An arginine on a loop of the bovine leukemia virus protease is the most distinctive residue of this binding site, offering a positive charge between a hydrophobic surface and a set of strand edges. The starting design, a 94-residue minibinder, meets the site with two helices and two strands. All structures and effects on binding described here come from computation, not experiment.

Target sequence: RSFPLETRLSNPQIKKLIEGGLSAPQTVTPITDPLSEAELECLLSIPLARSRPSVAVYLSGPWLQPSQNQALMLVDTGAENTVLPQNWLVRDYPRIPAAVLGAGGVSRNRYNWLQGPLTLALKPEGPFITIPKILVDTFDKWQILGRDVLSRLQASISIPEEVRPPMVGVLDAPPSHIGLEHLPVPPEVPQFPLN

Starting binder: GVEEIVNQLFAILNKPEILTDDDVDRIEELLKELIIEIREFYKTASDEQKVALSNSVIEIYAMTIRRQKEREQAKVIIRDKNGKILGIGFLAAN

Co-folded model of the target and the binder:
């Protein structure tokens, strides 16, 4: 018989650990009675995420809402075009229907083309990239920085090696010491200049 | 068997680096394999063996959650072809 996950847990210590998630203290006293197969399966059915890098972006364009001058955007080298959620745009932006091929087939009713320009940078001081057309997600789900921008910047992504020992005689500078506390906050601040 | 799978999981979960997507793929494979192998193990195992496995599974769970949170909080640096920093972001999890 298949039970919902919560009803299969009889051990209160395990139930508390799972319900607490990542916020619970990780001090677990060893148990003295075996867990059931169902309890073991529950513990081993962990949802695992893959990397979805996001980057701070400074935005300007004639169709953006005035408050939408900064955002976190998903970096996606698989996306040919940069995508904005529709709710970042003024109400009456010009809509040109787009047919978009995705993993689930062609979407004909979800996306619009927006004729640009859209100007963006990954730092407030630039360098700036202006793209002439952008996809708009009318479901407000995706904010994606695509190859149209990434290839112009010749951008690559690295993870700081905060937990790795330094490699002697190989590194020109220590990895991971760059202060990420300077990452910009979400917008409620003035836009980039258009020019 | 279960012991080999548990040891492989601990080997990955104990890496000092941020786990890669390949590491996560391997963990996912091993977790699925372990669920299957536990069924055969429980048919013949003593209570002491079941307790030992249960405690290992609890530790695997706790370590996996911790390593996943570590990945969610990891930062990334965006660089140009010359290594100049273009921007800073997050290695976000789904």

In the starting model, the binder's Asp25 and Glu28 form salt bridges with that arginine, Arg50. Binder helices 2 and 3 cover the target's Leu40, Leu43, Leu44 and Ile46.

Trial 1 makes the replacements Ile18Leu and Arg79Gln. The binder's loop residue Ile18 only grazes target Ile159 and Val163, while Arg79, in strand 1, pairs with the backbone of target Ser156 and hydrogen-bonds to Ser158. Predicted affinity is essentially unchanged, and the starting design remains the running best. The pose shifts and Leu18 finds no steady partner, but Gln79 keeps both interactions, suggesting that they need no positive charge.

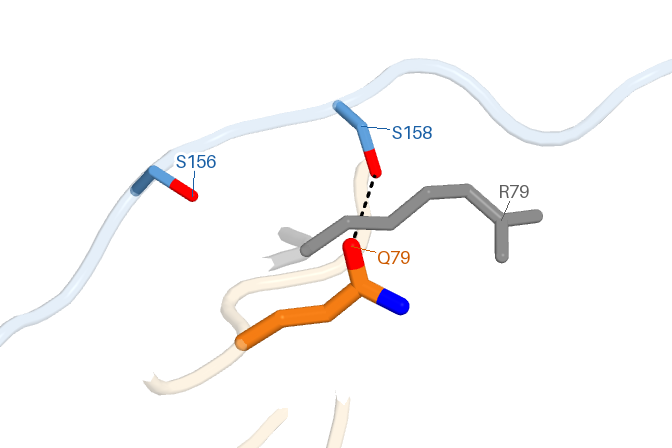
Arg79Gln beside target Ser156 and Ser158, with the old side chain gray, the new one orange and target residues blue. Each close-up shows one of several predicted models, with close polar atoms joined by dashes; the text counts only contacts that most of the models share.

Trial 2 combines Phe90Lys in strand 2 with Ala92Val in the following loop. Phe90 pairs with the backbone of target Ser54 and rests against Leu72; Ala92 brushes target Arg50 and Arg52. Predicted affinity increases, and both replacements enter the running best. Lys90 preserves the old contacts, and Val92 adds a backbone hydrogen bond with target Arg52. Valine favors an extended backbone and may lengthen the strand pairing, although the two edits cannot be credited separately.

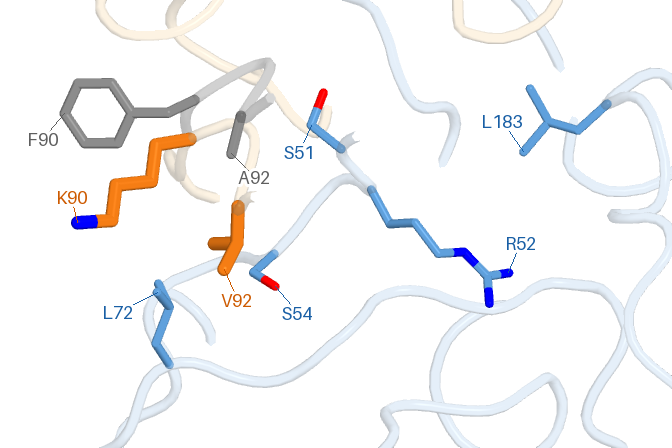
Phe90Lys and Ala92Val with target Arg52, Ser54 and Leu72.

Trial 3 introduces Ala74Ile and Lys75Trp in the loop before strand 1, where both old residues lightly touch the target around Ile159. Predicted affinity decreases. Ile74 meets target Pro165, and Trp75 bonds to the backbone of target Pro166 amid Leu171, Pro186, Pro187 and Val189. Packing on target Leu22, Ile159 and Pro160 is lost elsewhere, which may outweigh these additions.

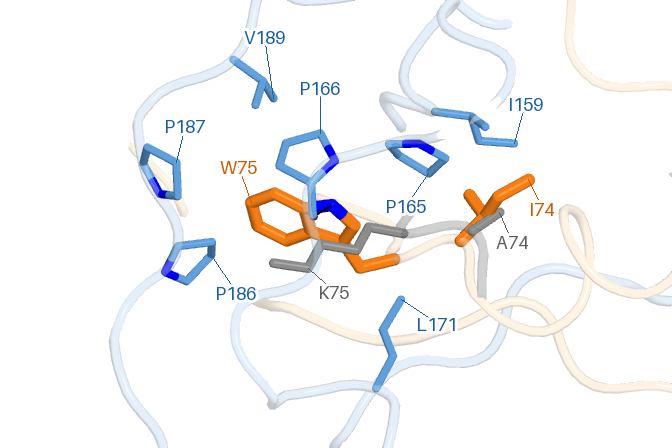
Ala74Ile and Lys75Trp among target Ile159, Pro165, Pro166, Leu171 and Pro186.

In trial 4, Ile65Arg replaces a helix 3 residue lying against target Leu22, and Val92Ala replaces the partner of target Arg52. The result is a decrease in predicted affinity. Arg65 only skims the target's Ile18, Leu22 and Ile46, and Ala92 lacks the backbone bond. A charge beside hydrophobic residues and a shorter strand pairing could both contribute.

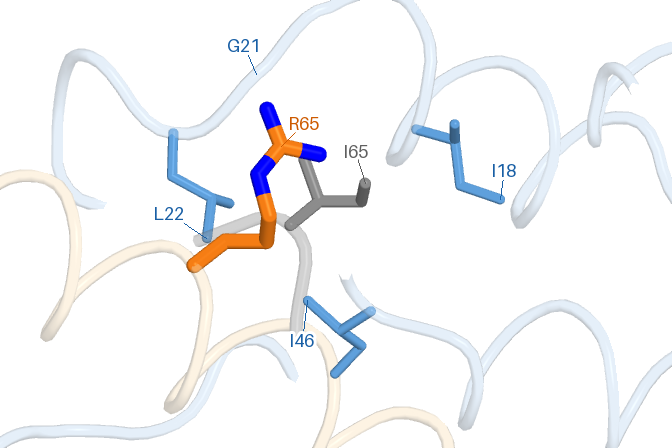
Ile65Arg near target Ile18, Gly21, Leu22 and Ile46.

Trial 5 tests Arg71Leu and Gly89Thr. Arg71, in helix 3, hydrogen-bonds to target Ser51, and Gly89, in strand 2, makes faint contact with target Ser54 through Ala56. Predicted affinity decreases. Thr89 contacts target Pro53 and bonds to the Ser54 backbone, but leucine cannot reproduce the arginine's hydrogen bond. The pose also shifts, taking binder Ile78 off target Leu122 and Ile157, a plausible further cost.

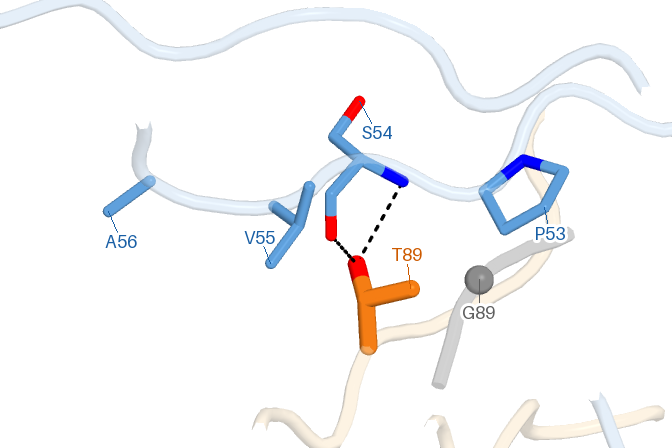
Gly89Thr alongside target Pro53 through Ala56.

Trial 6 pairs Val51Arg with Val92Ala. Val51, in helix 3, lies across target Thr32, Asp33 and Pro34, while Val92 pairs with target Arg52. Here predicted affinity decreases. Arg51 bonds to the Thr32 backbone but gives up the other two neighbors, and position 92 again loses its backbone bond. Compact valine may fit this target loop better than a long, flexible arginine, though the second edit clouds the comparison.

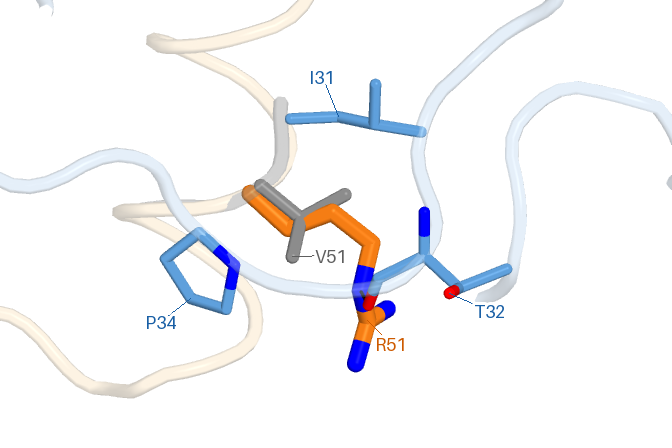
Val51Arg beside target Ile31, Thr32 and Pro34.

Trial 7 makes Pro16Lys and Ile77Thr. The loop residue Pro16 touches target Arg164; Ile77, in strand 1, pairs with target Ser158 and leans on Pro160. Predicted affinity probably decreases, and the running best stands. Lys16 gains a backbone bond with target Val163, while Thr77 keeps its pairing but loses Pro160. The smaller, more polar threonine may cover the proline ring less well.

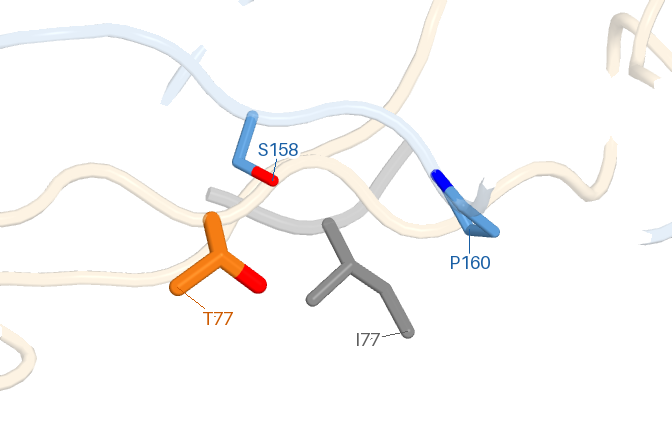
Ile77Thr with target Ser158 and Pro160.

Trial 8 applies Ile65Lys and Val92Ala to the residues that meet target Leu22 and Arg52, respectively. Predicted affinity decreases. Lys65 still reaches Leu22, but Ala92 makes only glancing contacts. All three variants that restore this alanine lose the Arg52 backbone bond and fare worse, which implicates position 92, although each carries another replacement.

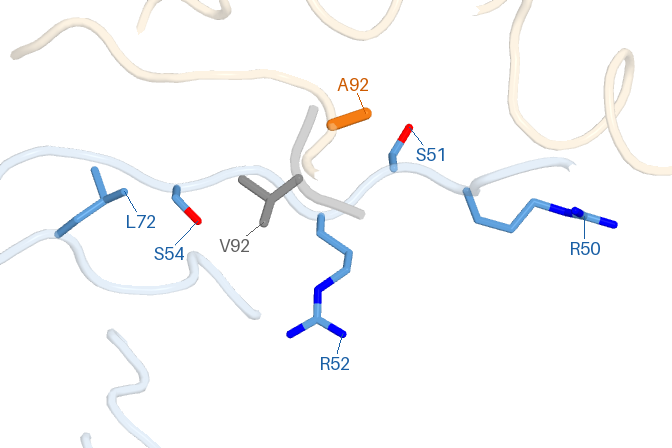
Val92Ala near target Arg50, Ser51 and Arg52.

Trial 9 brings together Lys69Ala and Lys90Phe. Lys69, in helix 3, grazes target Leu22 and Ser23; Lys90 pairs with target Ser54 and touches Leu72. A decrease in predicted affinity follows. Ala69 settles against Leu22, while Phe90 keeps the backbone bond without the Leu72 contact, and binder Gln68 loses its bonds to target Pro47 and Ala49. Since Val92 is still present, one or both lysines appear to matter too.

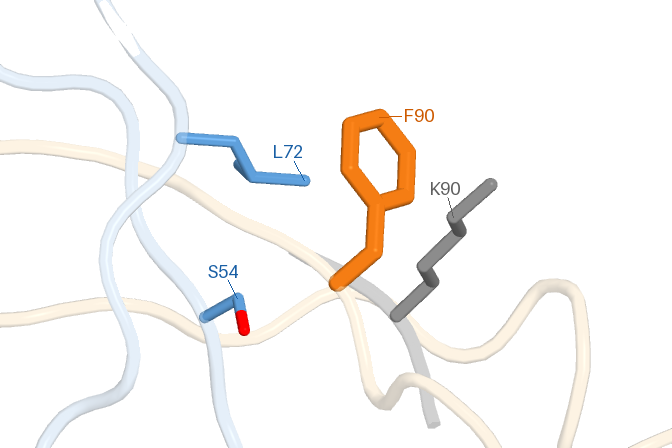
Lys90Phe with target Ser54 and Leu72.

The replacements in trial 10 are Val24Leu and Glu59Gln. Val24, in helix 2, contacts target Leu48 and Arg50, whereas Glu59, in helix 3, has no steady target partner. Predicted affinity increases, making this the running best. Leu24 retains Arg50, binder Ile27 now meets target Leu48, and binder Leu31 reaches target Leu44. Helix 2 may be better seated, but the removal of a charge at position 59 could also count, even though Gln59 makes no lasting contact.

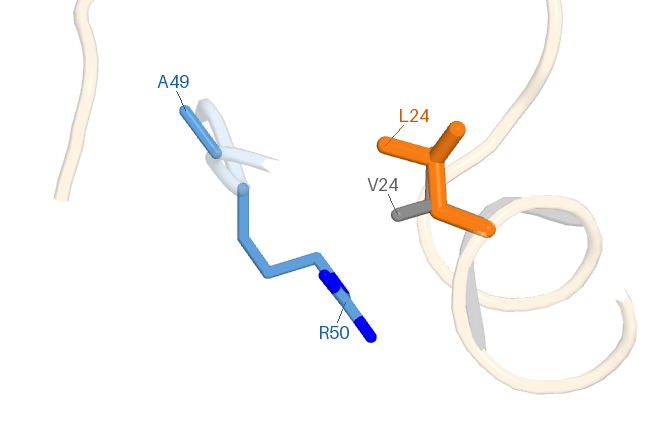
Val24Leu beside target Ala49 and Arg50.

Trial 11 places Gln59Trp and Glu72Met in helix 3, where Gln59 is free of the target and Glu72 just reaches target Leu22. Predicted affinity stays about level, and neither is kept. Trp59 lies against target Leu180 and Leu183, and Met72 against Leu22. Losses along helix 2, including the salt bridge from binder Arg39 to target Glu41, may cancel the added hydrophobic contact.

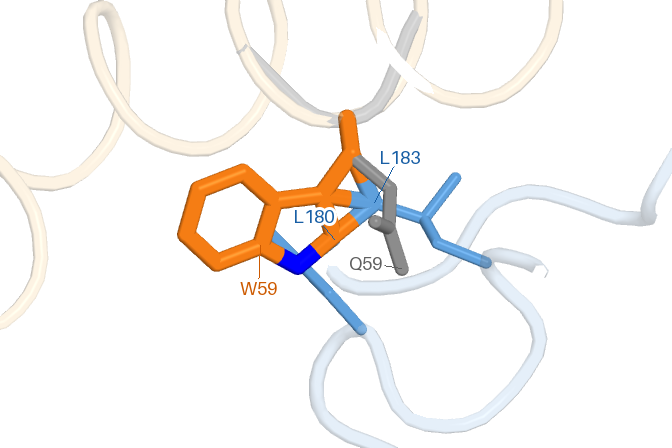
Gln59Trp with target Leu180 and Leu183.

Trial 12 tests Asn7Glu and Asn94Gln. Asn7, in helix 1, has no stable target contact, and the terminal Asn94 rests on target Arg50 and pairs with its backbone. There is little change in predicted affinity, so the running best stays. Glu7 brushes target Ile178 and Leu180, while Gln94 keeps the pairing and spreads onto target Ser51 and Arg52. Extra reach at the chain end seems to add little.

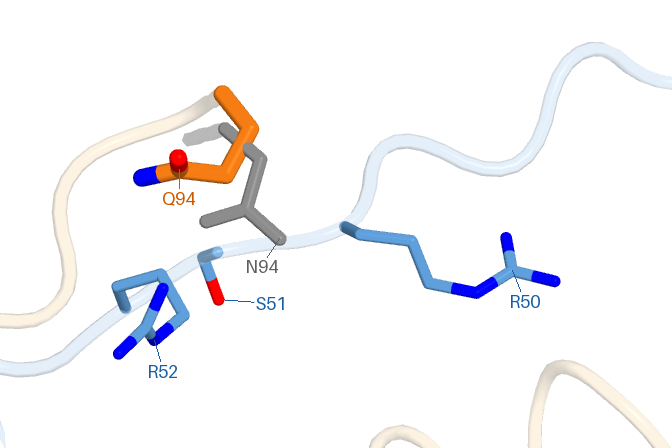
Asn94Gln alongside target Arg50, Ser51 and Arg52.

Trial 13 combines Leu31Met and Ile88Glu. Leu31, in helix 2, touches target Leu44, and Ile88, in strand 2, pairs with target Ala56. Predicted affinity increases slightly, and both are carried forward. The new residues keep those same contacts, so the local picture does not explain the gain. It may come from a shift in pose that brings binder Leu24 and Glu28 onto target Leu48, and binder Arg66 onto target Leu22.

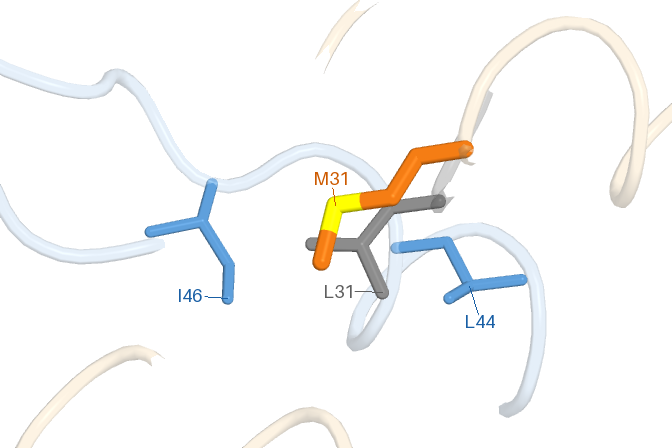
Leu31Met near target Leu44 and Ile46.

Trial 14 makes Gln73Ile and Lys90Phe. The loop residue Gln73 has no steady target partner, and Lys90 pairs with target Ser54. Predicted affinity decreases sharply. In a shifted pose, Ile73 reaches target Arg164 and Ile178, and Phe90 pairs with target Arg52 instead of Ser54. This altered strand register, with the loss of salt bridges to target Glu41 and Arg164, is a likely cause. Phe90 keeps its usual partner in trial 9, so it does not force the slip by itself.

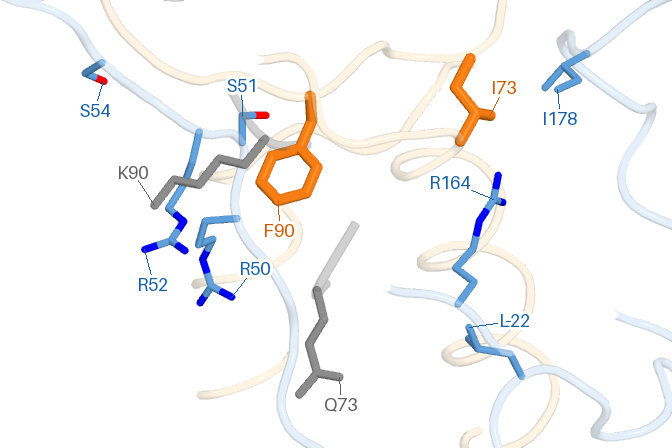
Gln73Ile and Lys90Phe with target Arg52, Ser54, Arg164 and Ile178.

Trial 15 introduces Asn14Val and Leu91Tyr. Asn14, in helix 1, makes no lasting target contact, while the loop residue Leu91 nestles among target Arg52, Pro53 and Ile159. The decrease in predicted affinity is large. Val14 touches target Pro174, and Tyr91 keeps the old neighbors and adds Ser51, while binder Leu24 and Arg66 leave target Leu48 and Leu22. The bulkier, more polar tyrosine may fit poorly, but the contacts do not account for so large an effect.

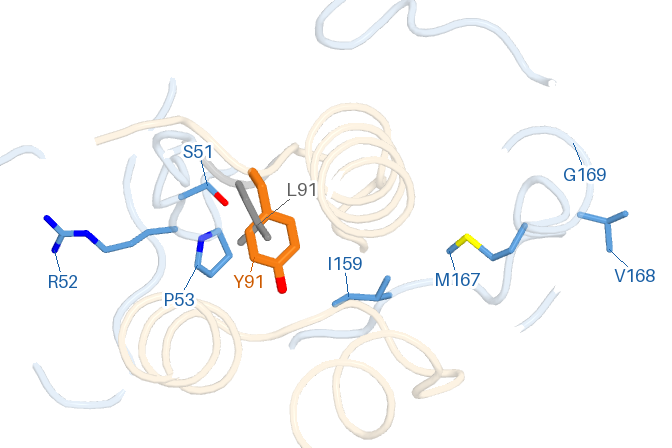
Leu91Tyr among target Ser51, Arg52, Pro53 and Ile159.

Trial 16 pairs Asp25Gln with Ala62Asp. Asp25, in helix 2, forms a salt bridge with target Arg50, and Ala62, in helix 3, lightly touches target Leu17. Predicted affinity decreases. Gln25 offers Arg50 only a neutral hydrogen bond, and Asp62 meets target Arg8 in a shifted pose that separates binder Ile58 and Tyr61 from target Ile14 and Ile18. Either the lost charge pairing or a carboxylate near hydrophobic surface could be responsible.

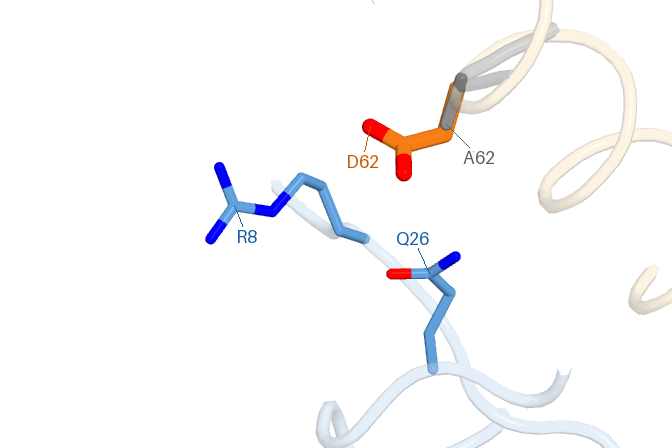
Ala62Asp with target Arg8 and Gln26.

The best design overall is that of trial 13, which carries Val24Leu, Leu31Met, Glu59Gln, Ile88Glu, Phe90Lys and Ala92Val. Its predicted affinity is far higher than that of the start, and its interface is modelled with confidence.

Final binder: GVEEIVNQLFAILNKPEILTDDDLDRIEELMKELIIEIREFYKTASDEQKVALSNSVIQIYAMTIRRQKEREQAKVIIRDKNGKILGEGKLVAN

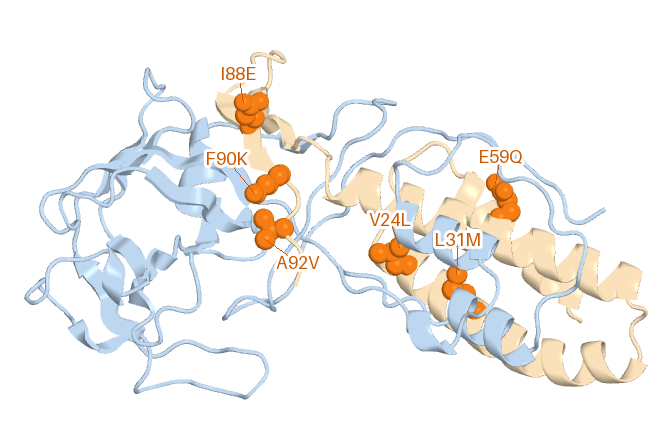
The whole final complex, with the target pale blue, the binder pale orange and side chains that differ from the start as orange spheres.

Against this target, the predictions favor a binder that joins helical packing to strand pairing. On the helices, they favor acidic side chains at positions 25 and 28 for target Arg50, aliphatic ones at 24 and 27 for target Leu48, and a hydrophobic face built from binder Met31, Leu34, Ile35, Ile38, Val57, Ile58 and Tyr61, flanked by Val51 and Ile65. Most of that face is never varied, so its role is inferred from the models.

Along the strands, binder positions 77, 79 and 81 pair with target Ser158, Ser156 and Gln154, and positions 88, 90, 92 and 94 with target Ala56, Ser54, Arg52 and Arg50. The preferred combination has isoleucine at 77 and 78, lysine at 90, leucine at 91 and strand-forming valine at 92, while 79 and 94 tolerate glutamine. With the caution that replacements come in pairs, the predictions disfavor alanine at 92, aromatic rings at 90 and 91, positive charge at 51 or 65, and removal of the binder's Asp25 or Arg71. They also give no reward to bulky peripheral side chains whose new contacts come at the expense of established ones.